# Nanobody mutations at a modelled interface with CbiX

The target was the bacterial cobalamin biosynthesis protein CbiX.

Target sequence: MSRETIILLGHGSRRIEANDILRSIVKIIKPKFPDEYMECAFLEFAEPNINDALENAVAGGSNLIYVIPYFLYSGNHVSRDIPNILKKFSVKYPNVNIKYGDYLGIDEKLSELAIERIMAVKRPSSRG

Starting nanobody, numbered sequentially along the chain: QVQLVETGGGLVQPGGSLRLSCTASGFTFSDYDMNWVRQAPGKGLEWLSLISPSGSSTSYADSVKGRFTISRDNAKNTLYLQMNSLQPDDTAVYFCARADAVLRNGVITFEYHWGQGTQVTVSS

A model of the two together, with the target as the first chain:
């Protein structure tokens, strides 16, 4: 009856291949959330933009929308611009709940990946 | 306690004008974006306009652009909506609104503070 939508939100890039990274991440995550609709969106330079993604979710019957900022840290976009966009949208649709999650930030999973990258670059070149 | 009180509604003929006021109390008015929204009979809420804390930036829904003007007087804690060229489709209850981001259980959600609203009726 009612629908839930998850939006992973990136900055967006004029370089298509950069945007395709986030699209691929959504494809990887989507099977873990079989009961929700899931898509990516972008603040700039790529489709769908965040406003279009929000409108599409409402048009599709969603009354609960999760917005997850796919950002490593909290700059002005995460702390100000995105919340302001979501506030403006929320006024327009008072029966739709929007929940804004945390950026990726400080987490052991990210630090473990960074360590792997450090170790890889420190490794002596070897075929053996 | 946040309070928003709308006034200035009434009955007006098509083509007429009205100026709505909203008096704010219980918060630092000059720190917040403010909005006008309306609800026509049997319809959902429609966002109309937003004004920045200083008044330097405004935006409007397409349905009212060019006819309505939002303004504020921070010294008087008052928000205004000048409505011109009113038509029957503008008949609605008009609300002054402040939208807030609220941290709840580690997640940011968005809540509204509304006034009681003021009725605008456009009819001959």
């Amino acid at each position: 009856m009612s629908r839930e939508t998850i939006i992973l939100l990136g900055h967006g890039s004029r370089r298509i291949e950069a945007n395709d990274i986030l699209r691929s991440i959504v494809k990887i995550i989507k099977p873990k959330f079989p009961d929700e609709y899931m898509e990516c969106a972008f603040l700039e330079f790529a489709e769908p933009n965040i406003n279009d993604a929000l409108e599409n979710a409402v048009a599709g019957g969603s009354n609960l929308i999760y917005v997850i900022p796919y950002f490593l840290y909290s700059g002005n976009h995460v702390s100000r611009d995105i919340p302001n966009i979501l506030k403006k949208f929320s006024v327009k649709y008072p029966n739709v709940n929007i929940k804004y999650g945390d950026y990726l930030g400080i987490d052991e999973k990210l630090s473990e990946l960074a360590i792997e990258r450090i170790m890889a670059v420190k490794r002596p070149s070897s075929r053996g | 306690q946040v309070q928003l009180v709308e006034t200035g509604g009434g009955l007006v003929q098509p083509g007429g004008s009205l100026r709505l006021s909203c008096t704010a109390s219980g918060f630092t008015f000059s720190d917040y974006d403010m909005n006008w929204v309306r609800q026509a009979p049997g319809k959902g809420l429609e966002w109309l306009s937003l004004i920045s804390p200083s008044g330097s930036s405004t935006s409007y829904a397409d349905s009212v652009k060019g006819r309505f003007t939002i303004s504020r007087d921070n010294a008087k804690n008052t928000l205004y909506l000048q409505m011109n060229s009113l038509q029957p489709d503008d008949t609605a209850v008009y609300f002054c609104a402040r939208a807030d981001a609220v941290l709840r259980n580690g997640v940011i959600t968005f809540e509204y503070h509304w006034g009681q609203g003021t009725q605008v009726t456009v009819s001959s």

All complexes were computer models, and all binding outcomes were predicted from them rather than measured.

## Candidate 1

Two nanobody mutations were combined: alanine 99 to arginine and phenylalanine 110 to tyrosine. Ala99 had touched target Lys87, while Phe110 lay against target Pro83, Leu86, Lys87, Ile98 and Tyr100. Predicted affinity fell sharply, and the starting design remained the baseline. The complex could not be modelled reliably, and the two effects could not be separated.

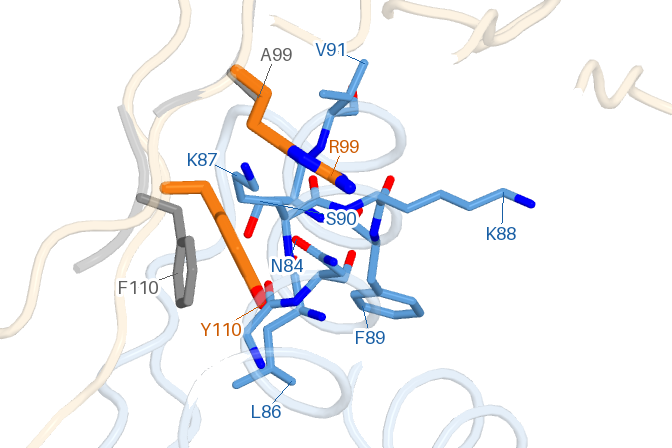
Alanine 99 to arginine and phenylalanine 110 to tyrosine, overlaid on the earlier pose, with old side chains gray, new ones orange and target residues, including Leu86 and Lys87, blue. Dashes in these pictures mark polar contacts in a single prediction; the text follows the consensus of the predictions, so the two can differ.

## Candidate 2

Mutating alanine 101 to valine enlarged a nanobody residue that only grazed target Lys87. A large fall in predicted affinity followed. No dependable binding geometry emerged, so contacts offered no explanation.

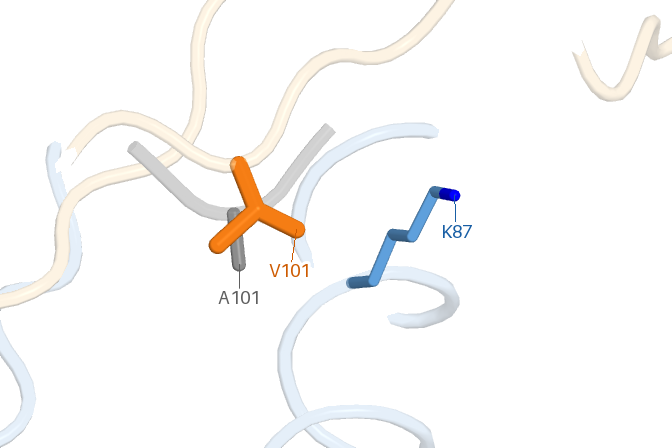
Alanine 101 to valine, beside target Lys87.

## Candidate 3

This candidate paired isoleucine 108 to leucine with tyrosine 112 to tryptophan. Ile108 had rested on target Tyr100, their backbones hydrogen-bonded. Tyr112 had touched target Val91 and Pro94 and hydrogen-bonded to the backbone of Ser90 and Val91. Predicted affinity rose, and both mutations entered the baseline.

Leu108 kept the Tyr100 interactions and reached target Pro83, which nanobody Phe110 released. Trp112 retained the packing without the hydrogen bonds. Nanobody Trp47 gained contact with target Pro94, and Ala99 exchanged packing against target Lys87 for a backbone hydrogen bond. Better nonpolar fit probably helped, though neither mutation could be credited alone.

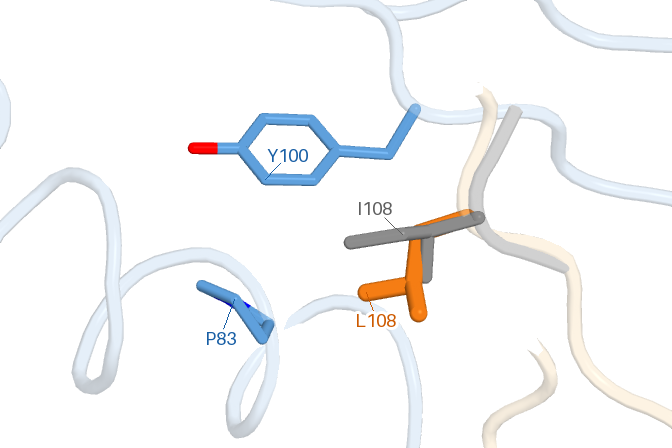
Isoleucine 108 to leucine, with target Pro83 and Tyr100.

## Candidate 4

Phenylalanine 110 to tyrosine was tested alone. In the baseline, this ring sat among target Leu86, Lys87, Ser90 and Ile98. Predicted affinity fell steeply, and no reliable complex was obtained. The added hydroxyl may have been costly to bury in these largely nonpolar surroundings, which could also account for candidate 1.

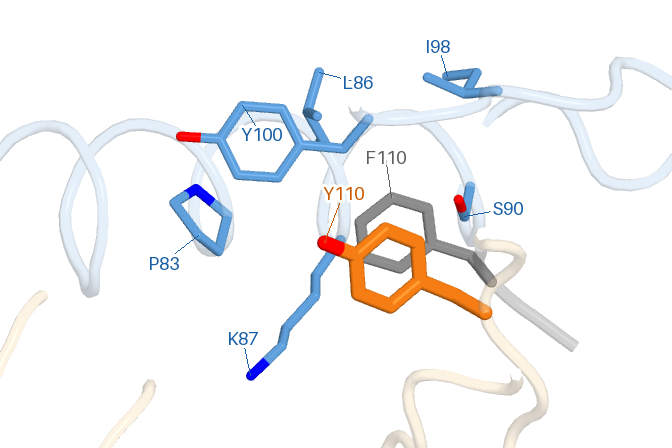
Phenylalanine 110 to tyrosine, among target Leu86, Lys87, Ser90 and Ile98.

## Candidate 5

Asparagine 35 to aspartate accompanied leucine 108 to glutamine. Asn35, in CDR1, had brushed target Val91, and Leu108, in CDR3, had covered target Pro83 and Tyr100. The pair caused a large fall in predicted affinity, leaving the nanobody's placement uncertain. Either mutation might have put a polar group against nonpolar surface.

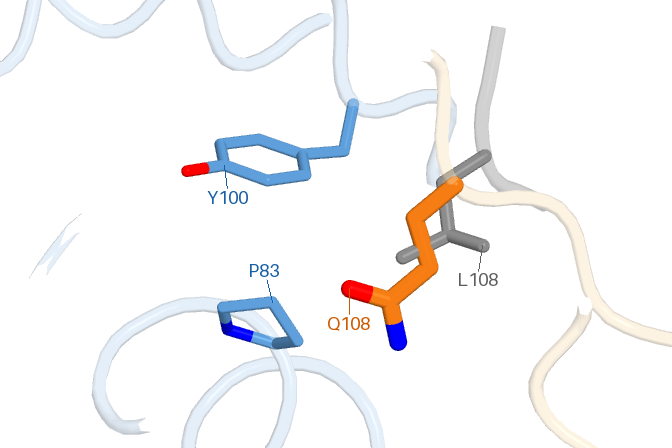
Leucine 108 to glutamine, overlaid on the earlier pose near target Pro83 and Tyr100.

## Candidate 6

Alanine 101 to glutamate altered a CDR3 residue with no consistent target contact. Predicted affinity fell far below the baseline. Glu101 leaned against target Lys87, but nanobody Ala99 lost its backbone hydrogen bond to that lysine. Together with the valine result, this suggested that position 101 needed a small side chain, perhaps to preserve the loop's shape.

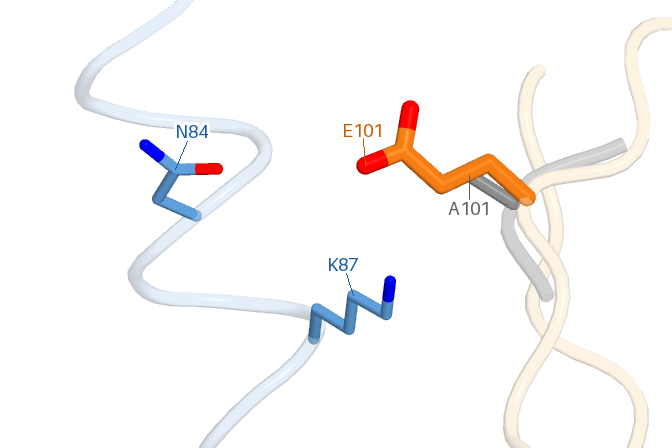
Alanine 101 to glutamate, near target Asn84 and Lys87.

## Candidate 7

Glycine 106 to arginine added a side chain where CDR3 had only skimmed target Tyr100, Gly101 and Asp102. The result was a rise in predicted affinity, and Arg106 was carried forward. It lay against target Asp102 and formed a salt bridge with it, so charge pairing was the likely benefit.

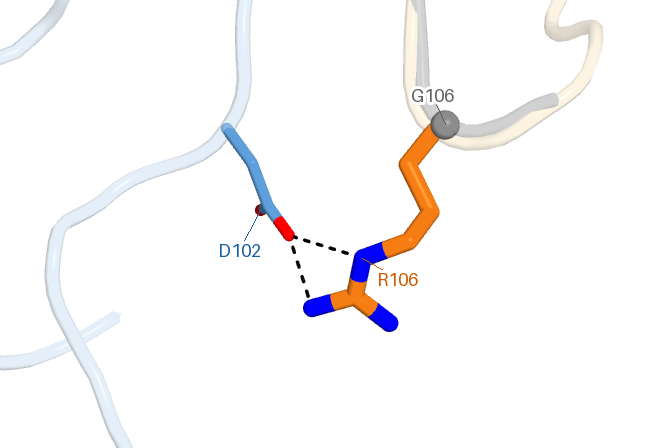
Glycine 106 to arginine, beside target Asp102.

## Candidate 8

Alanine 99 to glutamate was combined with threonine 109 to glutamine. The Ala99 backbone had hydrogen-bonded to target Lys87, and Thr109 had touched target Lys99. Predicted affinity was essentially unchanged, and neither mutation was kept. Both contacts persisted, while Glu99 added a salt bridge to target Lys87, a hydrogen bond to Ser90 and packing against Ser90 and Val91. The cost of stripping water from the carboxylate may have offset these gains.

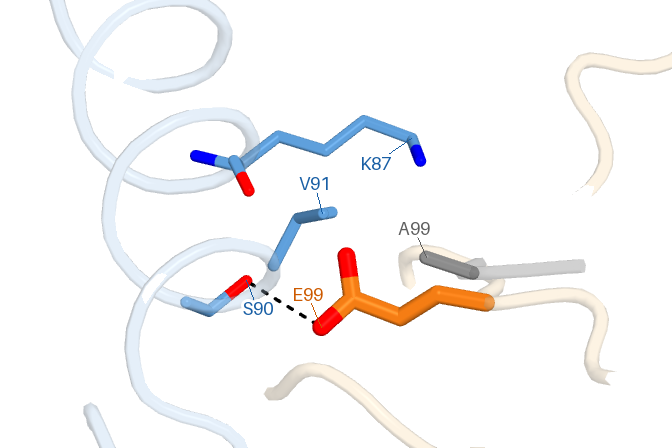
Alanine 99 to glutamate, with target Lys87, Ser90 and Val91.

## Candidate 9

Valine 107 to phenylalanine enlarged a residue resting on Lys99, in a target strand. Predicted affinity fell. Phe107 kept that contact, and nanobody Thr109 gained a hydrogen bond to the target Ile98 backbone, but Arg106 lost its packing against target Asp102. The bulky ring may have disturbed its neighbor.

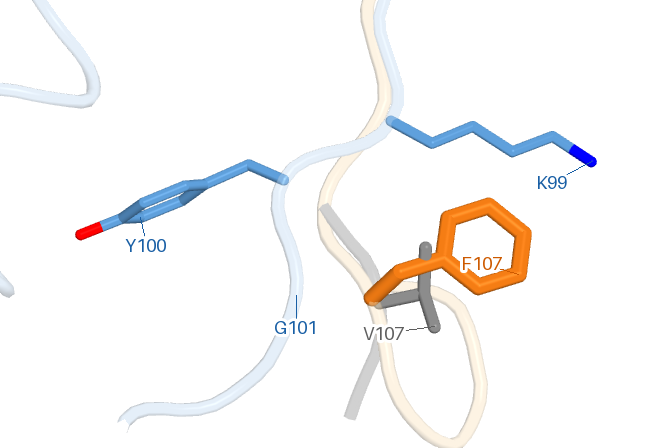
Valine 107 to phenylalanine, alongside target Lys99, Tyr100 and Gly101.

## Candidate 10

Alanine 99 to leucine replaced the residue whose backbone hydrogen-bonded to target Lys87. Predicted affinity rose, making this the new baseline. In place of that bond, Leu99 nestled against Lys87, Ser90 and Val91 on the target helix, and nanobody Leu50 also met Val91. Leucine probably filled this space without glutamate's penalty for burying charge.

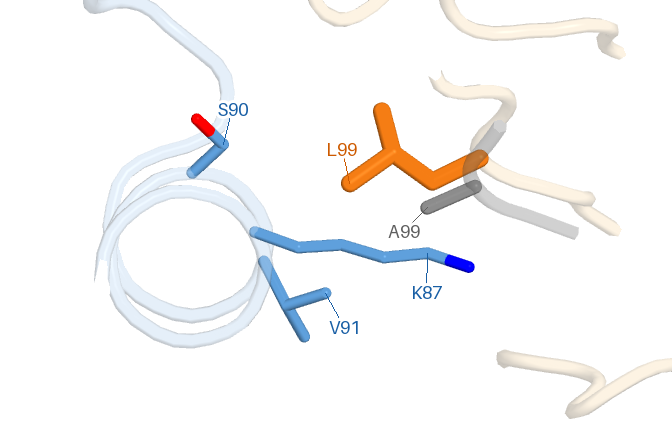
Alanine 99 to leucine, with target Lys87, Ser90 and Val91.

## Candidate 11

Tryptophan 112 to leucine changed the side chain spanning target Val91 and Pro94. The fall in predicted affinity was large. Leu112 scarcely reached Pro94, while nanobody Leu50 and Leu99 lost contact with target Val91 and Ser90, respectively. A broad aromatic ring seemed to support the surrounding packing as well as its own.

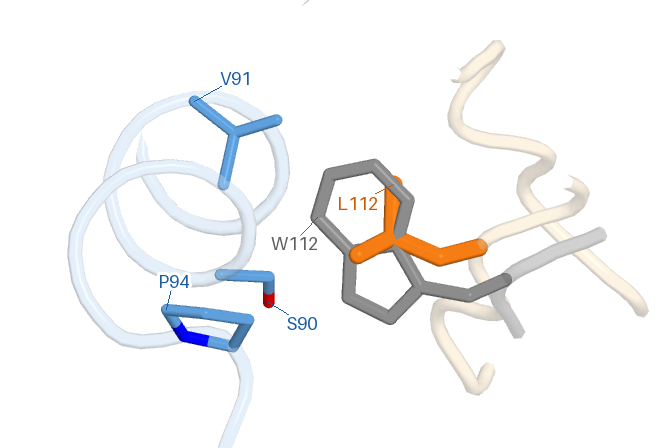
Tryptophan 112 to leucine, near target Ser90, Val91 and Pro94.

## Candidate 12

Arginine 106 to asparagine came with leucine 108 to valine. Arg106 had paired with target Asp102, and Leu108 had contacted target Pro83 and Tyr100. With both changed, predicted affinity fell. Asn106 touched Asp102 without a salt bridge, and Val108 kept the Tyr100 interactions but missed Pro83. Lost charge, shorter reach or both could have been responsible.

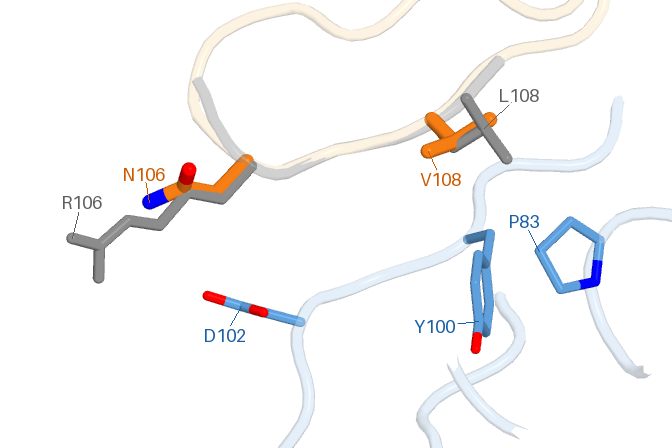
Arginine 106 to asparagine and leucine 108 to valine, with target Pro83, Tyr100 and Asp102.

## Candidate 13

Arginine 106 to glycine was joined by tryptophan 112 to asparagine. The arginine had engaged target Asp102, and the tryptophan target Val91 and Pro94. Predicted affinity fell heavily. Gly106 hardly met Asp102, and Asn112 traded the packing for a hydrogen bond to target Ser90. In the nanobody framework, Trp47 separated from target Val91 and Pro94, and Leu45 lost a backbone hydrogen bond to target Asn95. Candidates 7 and 11 suggested that both mutations contributed.

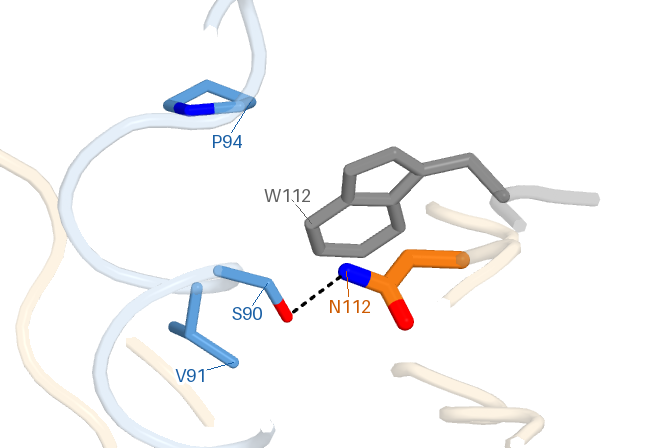
Tryptophan 112 to asparagine, near target Ser90, Val91 and Pro94.

## Candidate 14

Leucine 108 to arginine placed a charge at the position touching target Pro83 and Tyr100. Predicted affinity fell relative to the baseline. Both contacts and the backbone hydrogen bond survived, so they did not explain the fall. The two target rings plausibly favored a nonpolar partner.

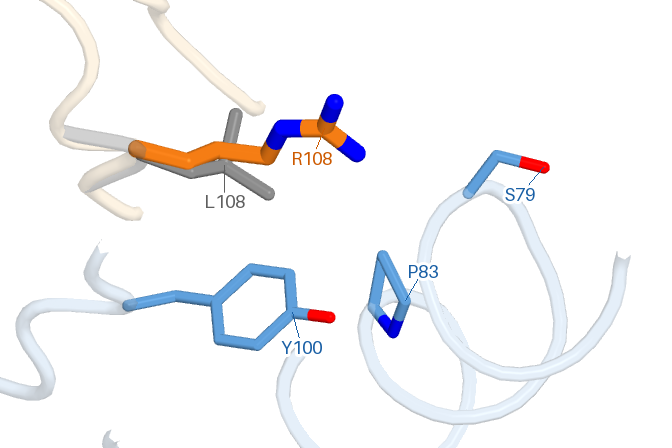
Leucine 108 to arginine, with target Ser79, Pro83 and Tyr100.

## Candidate 15

Threonine 109 to tyrosine introduced a ring where the nanobody touched target Lys99. Predicted affinity held roughly steady, and the baseline was retained. Tyr109 made the same contact, suggesting a tolerant position, as glutamine had in candidate 8.

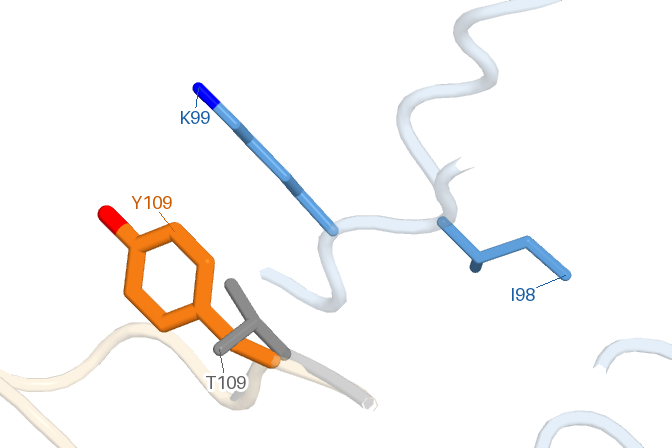
Threonine 109 to tyrosine, beside target Ile98 and Lys99.

## Final design and target preferences

Candidate 10 was the best design, with predicted affinity far above the start. It carried alanine 99 to leucine, glycine 106 to arginine, isoleucine 108 to leucine and tyrosine 112 to tryptophan.

Final sequence: QVQLVETGGGLVQPGGSLRLSCTASGFTFSDYDMNWVRQAPGKGLEWLSLISPSGSSTSYADSVKGRFTISRDNAKNTLYLQMNSLQPDDTAVYFCARLDAVLRNRVLTFEWHWGQGTQVTVSS

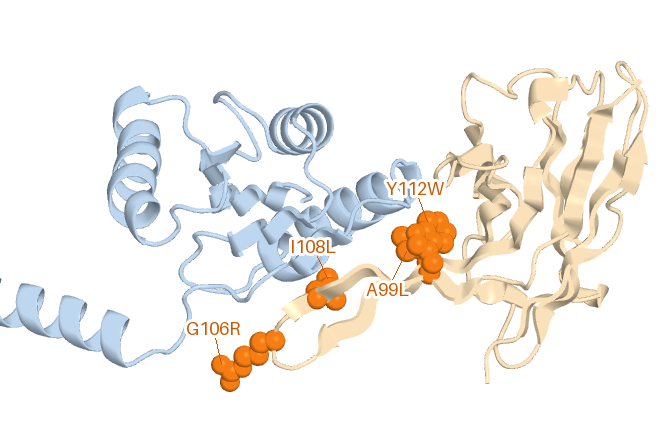
The final complex, with the target pale blue, the nanobody pale orange and side chains differing from the start as orange spheres.

The predictions favored a largely nonpolar CDR3 laid across the target's helix and strand. Nanobody Leu99 covered target Lys87, Ser90 and Val91, while Leu108 reached target Pro83 and paired its backbone with Tyr100. Aromatic side chains suited two positions: phenylalanine at 110, near target Leu86 and Ile98, and tryptophan at 112, over target Val91 and Pro94. Nanobody Leu45, Trp47 and Leu50 reinforced that second patch, and a positive side chain at 106 complemented target Asp102.

Nanobody position 109 tolerated both replacements tried. The predictions disfavored larger residues at 101, a bulky ring at 107, charge at 108, a hydroxyl on the ring at 110 and smaller, nonaromatic residues at 112.